# Nanobody design against a Saccharopolyspora DUF86 protein

The starting design is a 117-residue nanobody that sits, mainly through CDR2, on a largely helical, acidic face of a DUF86 domain-containing protein from Saccharopolyspora. All structures and outcomes here are computed, and none has been measured.

Target sequence: MLIVAEEGTALDSIDVSAPLRAMVRYGEMALEITPADRADLDSEIDEAALAQCLIIMGDAGKALPASFREENEHIPWTDMIELRDRLRHRYWETTAGLLWREAQAIPRLLPQIRAILGSVESR

Starting nanobody: QVQLVESGGGLVQPGGSLRLSCAASRSLSSFSVLGWYRQAPGKERESVASHYTYGLTMYADSVKGRFTISRDNAKNTVYLQMNSLKPEDTAVYYCTTRDRETGRLSWGQGTQVTVSS

Predicted starting complex, target first:
Amino acid sequence: MLIVAEEGTALDSIDVSAPLRAMVRYGEMALEITPADRADLDSEIDEAALAQCLIIMGDAGKALPASFREENEHIPWTDMIELRDRLRHRYWETTAGLLWREAQAIPRLLPQIRAILGSVESR
Amino acid sequence: QVQLVESGGGLVQPGGSLRLSCAASRSLSSFSVLGWYRQAPGKERESVASHYTYGLTMYADSVKGRFTISRDNAKNTVYLQMNSLKPEDTAVYYCTTRDRETGRLSWGQGTQVTVSS
Repeated sequence: MLIVAEEGTALDSIDVSAPLRAMVRYGEMALEITPADRADLDSEIDEAALAQCLIIMGDAGKALPASFREENEHIPWTDMIELRDRLRHRYWETTAGLLWREAQAIPRLLPQIRAILGSVESR
Repeated sequence: QVQLVESGGGLVQPGGSLRLSCAASRSLSSFSVLGWYRQAPGKERESVASHYTYGLTMYADSVKGRFTISRDNAKNTVYLQMNSLKPEDTAVYYCTTRDRETGRLSWGQGTQVTVSS
């Protein structure tokens, strides 16, 4: 396992801004890691980095209050959290193809998360 | 187009160290990923180390703890510090970059590292 990234800290003591900022940060990193063509995701290191980004995004979603997720149902929270569970607990089922395909949702997801974060921080 | 020029390869005894350098023709900030690959004779090319946005670094299991990727933005140079070298590390080492705007992966011409037993 090639994980060198630091996990978030003390999410329970922070308002919803911190998990949302983590989603933005790691979503942006995931986009930069993910090549346009699936065949070009051919580095075990890039695969591990992408998986870590997706796990962190799911962790952040899981840290949000359920009421907050209900207020923002246009975000596929359940899918994000289930992906995180899969990547952490069933790593033997993880392929470059799976990671690449899951990353395709991020370009649409990120602007929505940024908008939510902007709304929260302007309150 | 970016030009990447590797240097620092050579012959070294097991347990020794080398530092590879990769000079880029553009600012390193224009790249989303900076990396090193290697290819040993008769083997497929494999990733060795990568440096991502926000400072995340990743290493192949075979080199973790022995190799360190780093960068010097002022010199547009990426480094691979290789310590505790083993005969299995013998390969041509390639610098790679991924363009932040286009996603295009670029490769240097490679530098030979030989670790003799």

Numbering is sequential along each chain, without an antibody scheme. The binder's Tyr52, Leu56 and Met58 cover a hydrophobic patch formed by target Met29, Ile33, Ile45, Ala48 and Ala49. Tyr52 also hydrogen-bonds to target Asp46, and Tyr54 to Glu28. Binder Ser32, Thr53 and Arg100 surround target Glu32, while framework Ser47 reaches target Ser43 and Ile45.

Substitutions always refer to the binder. Each variant is built on and compared with the baseline, the best design so far.

## 1. Positions 33 and 59

With p.Val33Ile in CDR1 and p.Tyr59Gly in CDR2, the variant ranks higher and becomes the baseline. Old and new residues alike only graze the target, position 33 near Asp46 and position 59 near Ile45, so the contacts do not explain the gain.

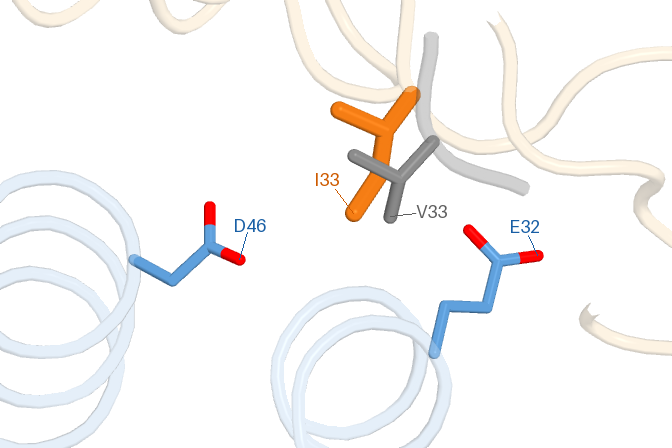
Close-up of p.Val33Ile by Glu32 and Asp46, with the old side chain gray, the new one orange and target residues blue. The close-ups each come from a single predicted structure, whose polar contacts are dashed; the text goes by what most predictions agree on, which may be fewer bonds.

## 2. Positions 32 and 58

Combining p.Ser32Thr and p.Met58Leu is predicted to destabilize the complex greatly. Binder Ser32 lies against target Glu32, and Met58 against Ile45, Ala48, Ala49 and Gln52, but the variant has no reliable pose. Branched leucine may fit that surface less well than flexible methionine.

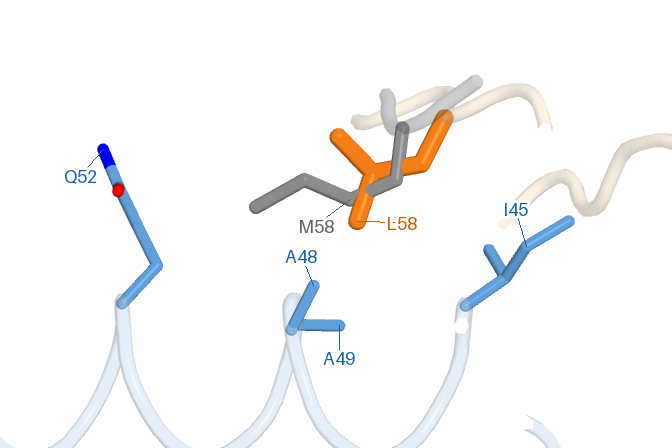
The p.Met58Leu site with target Ile45, Ala48, Ala49 and Gln52.

## 3. Positions 32 and 56

The variant carrying p.Ser32Asn and p.Leu56Ala is expected to be a weaker binder. Asn32 still touches target Glu32, while Ala56 keeps Met29 but loses Ala49. Reduced hydrophobic cover may outweigh a new hydrogen bond from binder Ser50 to Asp46.

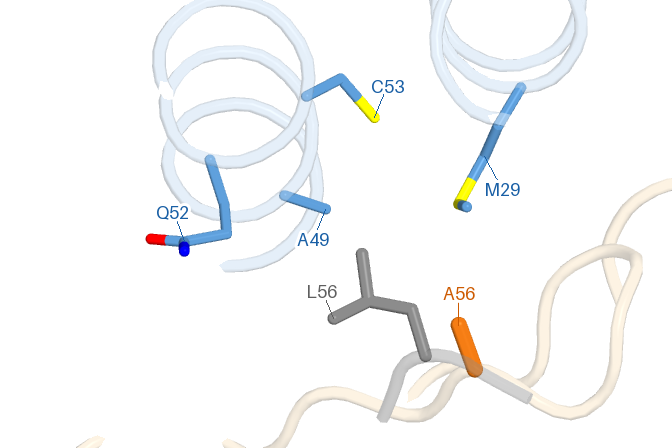
The p.Leu56Ala site with target Met29, Ala49, Gln52 and Cys53.

## 4. Positions 54 and 100

After p.Tyr54Arg and p.Arg100Gly, the design is far less likely to bind, by the model. No convincing pose remains. The pair removes both the Tyr54 ring, which rests on target Arg25 and Met29 and bonds to Glu28, and the CDR3 salt bridge from Arg100 to Glu32. Either loss could matter.

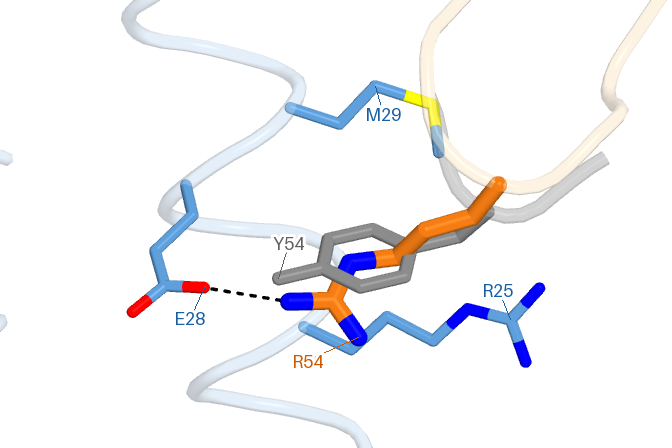
The p.Tyr54Arg site with target Arg25, Glu28 and Met29.

## 5. Positions 54 and 58

Together, p.Tyr54Met and p.Met58Arg rank far lower, and the model cannot place the nanobody with confidence. Methionine lacks the hydroxyl that bonds to target Glu28, and arginine brings charge to the nonpolar surface around Ile45 and Ala49, plausibly a poor match.

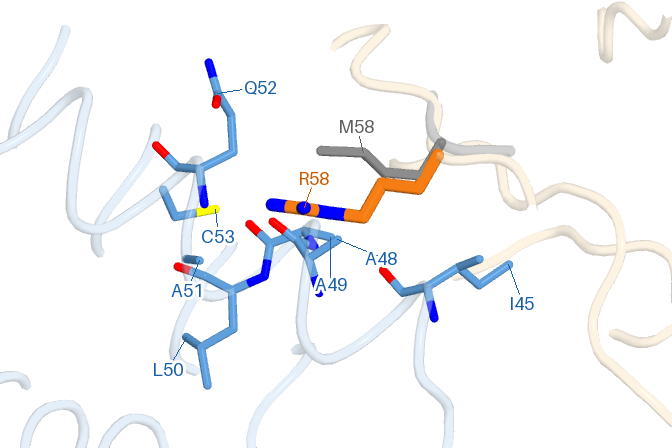
An overlay showing p.Met58Arg by target Ile45, Ala48, Ala49 and Gln52.

## 6. Positions 50 and 52

The pair p.Ser50Gly and p.Tyr52Lys is expected to make a much weaker binder. Its position on the target is unresolved. Ser50 has little contact in the baseline, whereas Tyr52 covers target Met29, Ile33 and Ala49 and hydrogen-bonds to Asp46 and the Ile45 backbone. Lysine probably cannot fill both roles.

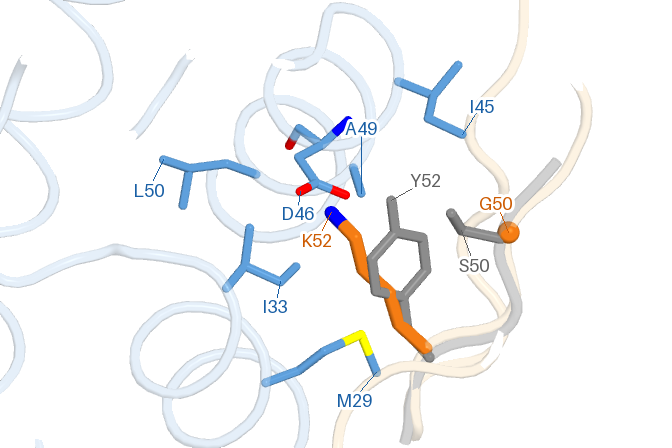
An overlay showing p.Tyr52Lys and p.Ser50Gly by target Met29, Ile33, Ile45 and Asp46.

## 7. Positions 33 and 54

Introducing p.Ile33Val and p.Tyr54Ile drops the design far down the ranking. Again there is no dependable pose. Because the starting design docks with Val33, suspicion falls on Ile54, which offers neither a ring for target Arg25 and Met29 nor a hydroxyl for Glu28.

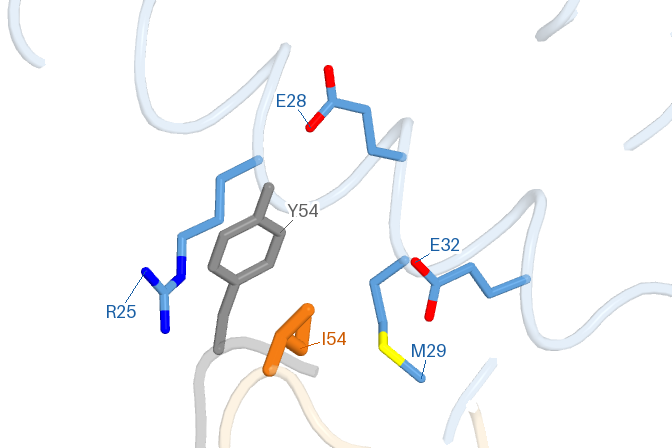
The p.Tyr54Ile site with target Arg25, Glu28 and Met29.

## 8. Positions 98 and 103

In CDR3, p.Arg98Leu and p.Gly103Lys are predicted to stabilize the complex, and both enter the baseline. Arg98 only brushes the target, and Gly103 has no lasting contact. Leu98 now lies against target Ile33 and Pro35, while Lys103 meets Glu32, Pro35 and Ala36, pairing backbones with Ala36. This hold on the target's loop, with a new bond from binder Ser32 to the Glu32 backbone, apparently outweighs Tyr54 losing Arg25 and Glu28.

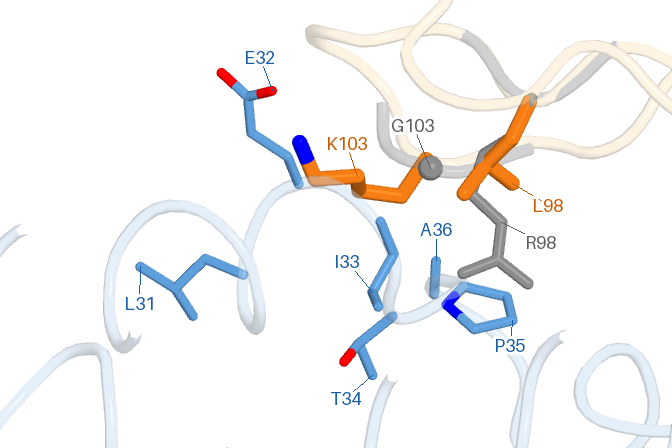
An overlay showing p.Arg98Leu and p.Gly103Lys along target Leu31 to Ala36.

## 9. Positions 32 and 105

With p.Ser32Thr and p.Leu105Lys, the nanobody is expected to be a stronger binder, and both are carried forward. Thr32 repeats serine's contacts with target Glu32. In CDR3, Leu105 merely rests on target Asp40; Lys105 also bonds to its backbone and forms a salt bridge with Asp42, which framework Tyr37 now engages too. Charge complementarity is the likely benefit. Tolerance of Thr32 here also points to Leu58 as the problem in variant 2.

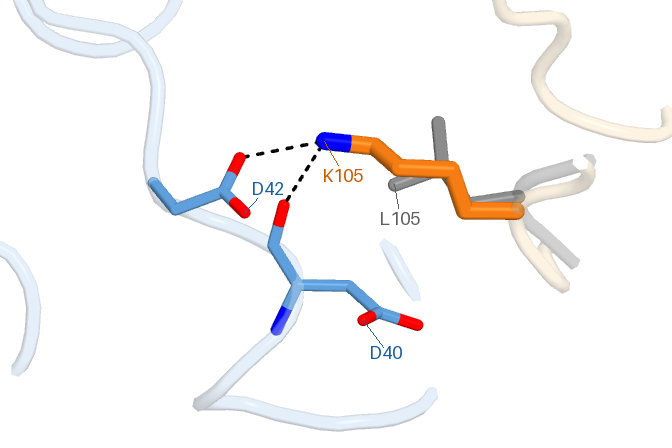
The p.Leu105Lys site with target Asp40 and Asp42.

## 10. Positions 32 and 52

Pairing p.Thr32Phe with p.Tyr52Lys is predicted to destabilize the complex severely. No trustworthy pose emerges. Phenylalanine puts bulk where a small residue bonds to the target's Glu32 backbone, and lysine again removes the ring covering target Ile33 and Ala49.

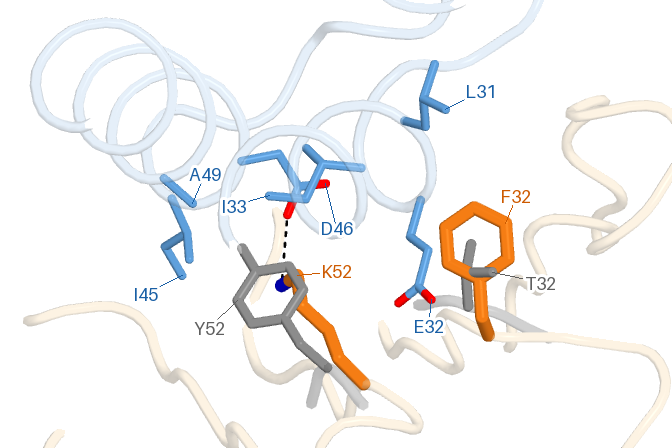
The p.Tyr52Lys and p.Thr32Phe sites with target Glu32, Ile33, Asp46 and Ala49.

## 11. Positions 32 and 58

A design with p.Thr32His and p.Met58Tyr ranks lower. His32 touches target Glu32 without the backbone hydrogen bond, and the Arg100 salt bridge disappears. Tyr58 keeps Ile45 but loses Ala49. Both rings may be too bulky for their sites.

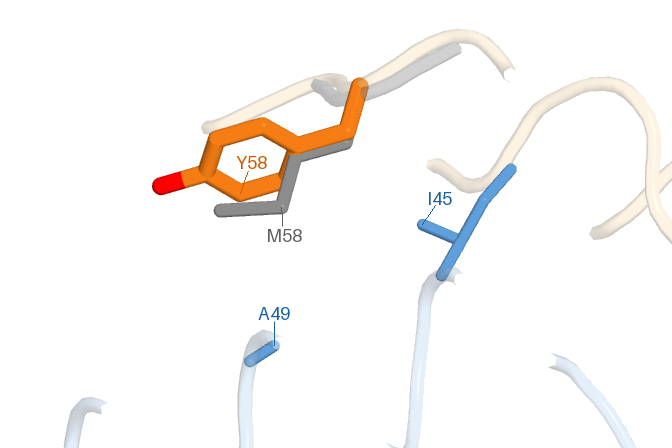
The p.Met58Tyr site with target Ile45 and Ala49.

## 12. Positions 32 and 103

Reverting through p.Thr32Ser and p.Lys103Gly leaves the ranking about the same, so the baseline stands. Ser32 matches threonine's contacts. Gly103 loses target Leu31 and Pro35 but keeps the backbone bond to Ala36. This suggests that the earlier gains owe more to Leu98 and Lys105 than to Lys103 and Thr32.

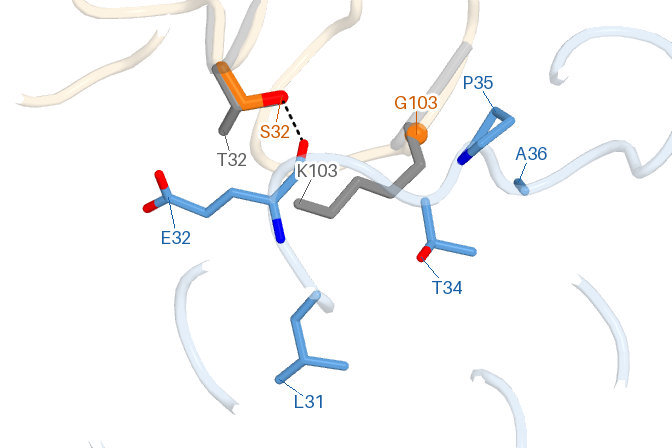
The p.Lys103Gly and p.Thr32Ser sites along target Leu31 to Ala36.

## 13. Positions 33 and 52

The substitutions p.Ile33Leu and p.Tyr52Trp make binding less likely, by the model. Binder Leu33 adds contact with target Asp46, and Trp52 keeps its bond to Asp46 while reaching Met29 and Ile45. However, framework Ser47 loses target Glu44 and Ile45, so the larger ring may displace neighbouring contacts.

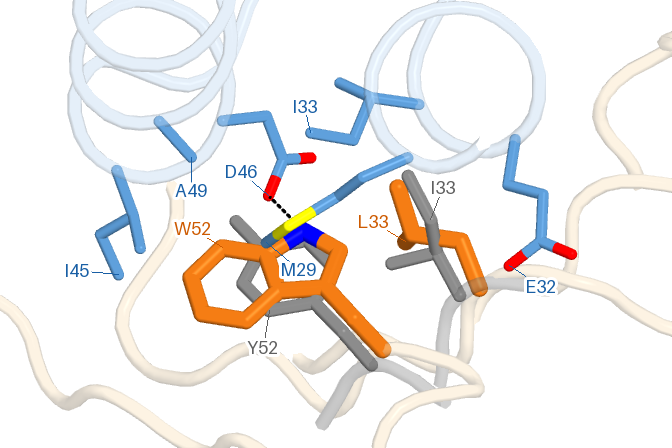
The p.Tyr52Trp and p.Ile33Leu sites with target Met29, Ile33, Ile45 and Asp46.

## 14. Positions 59 and 100

Predicted stability is essentially unchanged by p.Gly59Leu and p.Arg100His, and neither is kept. Leu59, like glycine, only skims target Ile45. His100 gives up the salt bridge to Glu32, which therefore seems dispensable in this baseline.

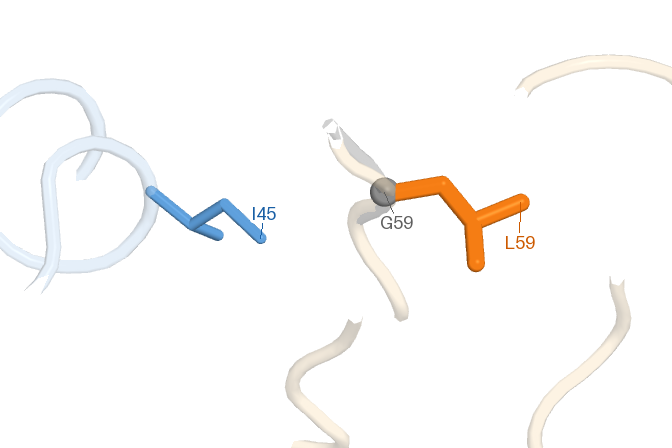
The p.Gly59Leu site with target Ile45.

## 15. Positions 50 and 52

With p.Ser50Tyr and p.Tyr52Glu, a far weaker binder is expected. The model settles on no clear pose. Both original residues hydrogen-bond to target Asp46, and glutamate would probably repel that carboxylate while leaving the hydrophobic patch poorly covered.

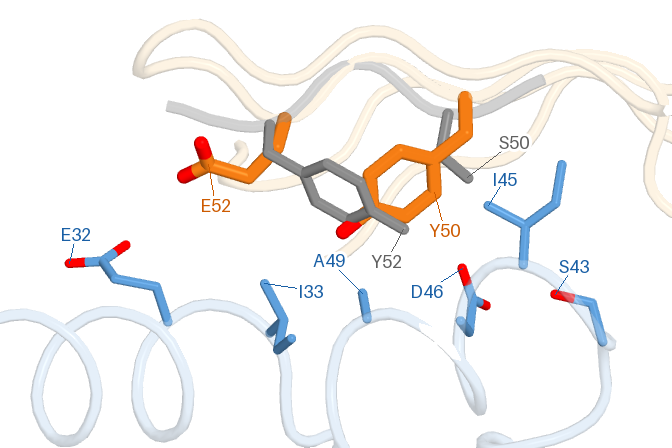
The p.Tyr52Glu and p.Ser50Tyr sites with target Ile33, Ile45, Asp46 and Ala49.

## 16. Positions 50 and 98

Combining p.Ser50Tyr with p.Leu98Asn ranks far lower. Tyr50 lies against target Ile45 and Asp46 but loses serine's hydrogen bond, and polar Asn98 leaves Pro35. Binder Thr32 and Tyr37 also lose hydrogen bonds. Crowding at position 50 and lost hydrophobic contact at 98 could each contribute.

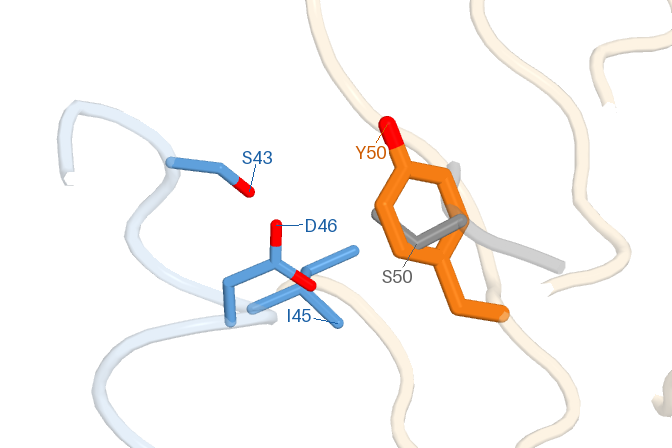
The p.Ser50Tyr site with target Ser43, Ile45 and Asp46.

## 17. Positions 32 and 52

The pair p.Thr32Phe and p.Tyr52Leu is predicted to destabilize the complex. Phe32 touches target Glu32 without the backbone bond, and Leu52 hardly reaches Asp46 or Ala49, suggesting that hydrophobicity alone is insufficient there. A pose survives with Phe32, which implicates Lys52 in the larger drop of variant 10.

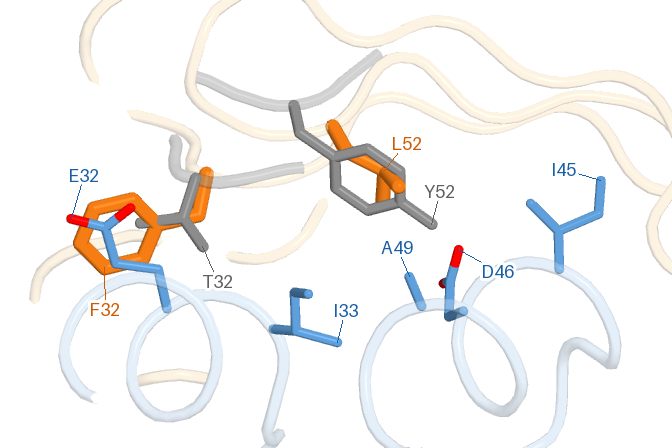
The p.Tyr52Leu and p.Thr32Phe sites with target Glu32, Ile33, Asp46 and Ala49.

## The resulting design

Variant 9 is the best overall, ranking far above the start with a confidently predicted interface. It carries p.Ser32Thr, p.Val33Ile, p.Tyr59Gly, p.Arg98Leu, p.Gly103Lys and p.Leu105Lys.

Final sequence: QVQLVESGGGLVQPGGSLRLSCAASRSLSSFTILGWYRQAPGKERESVASHYTYGLTMGADSVKGRFTISRDNAKNTVYLQMNSLKPEDTAVYYCTTLDRETKRKSWGQGTQVTVSS

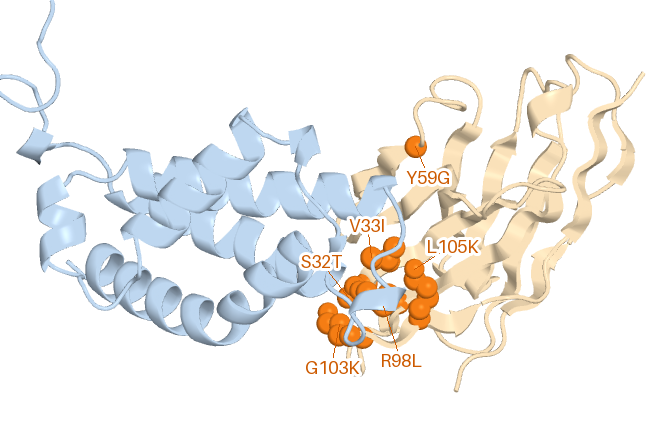
The final complex, with the target pale blue, the binder pale orange and side chains that differ from the start as orange spheres.

## What this target wants

The predictions favor a CDR2 that covers the hydrophobic patch and bonds to target Asp46: tyrosine at binder position 52, small polar Ser50, and nonpolar Leu56 and Met58. They also favor serine or threonine at 32 against target Glu32, hydrophobic Leu98 on Pro35, and a positive charge at 105 beside Asp40 and Asp42. Positions 59, 100 and 103 appear more forgiving.

Because substitutions come in pairs, individual effects remain inferences. Even so, the predictions argue against charged residues at 52 or 58, rings at 32 or 50, and a small or polar residue replacing Leu56 or Leu98. Keeping Tyr54 is prudent, although its replacements were tested only before its contacts with target Arg25 and Glu28 faded.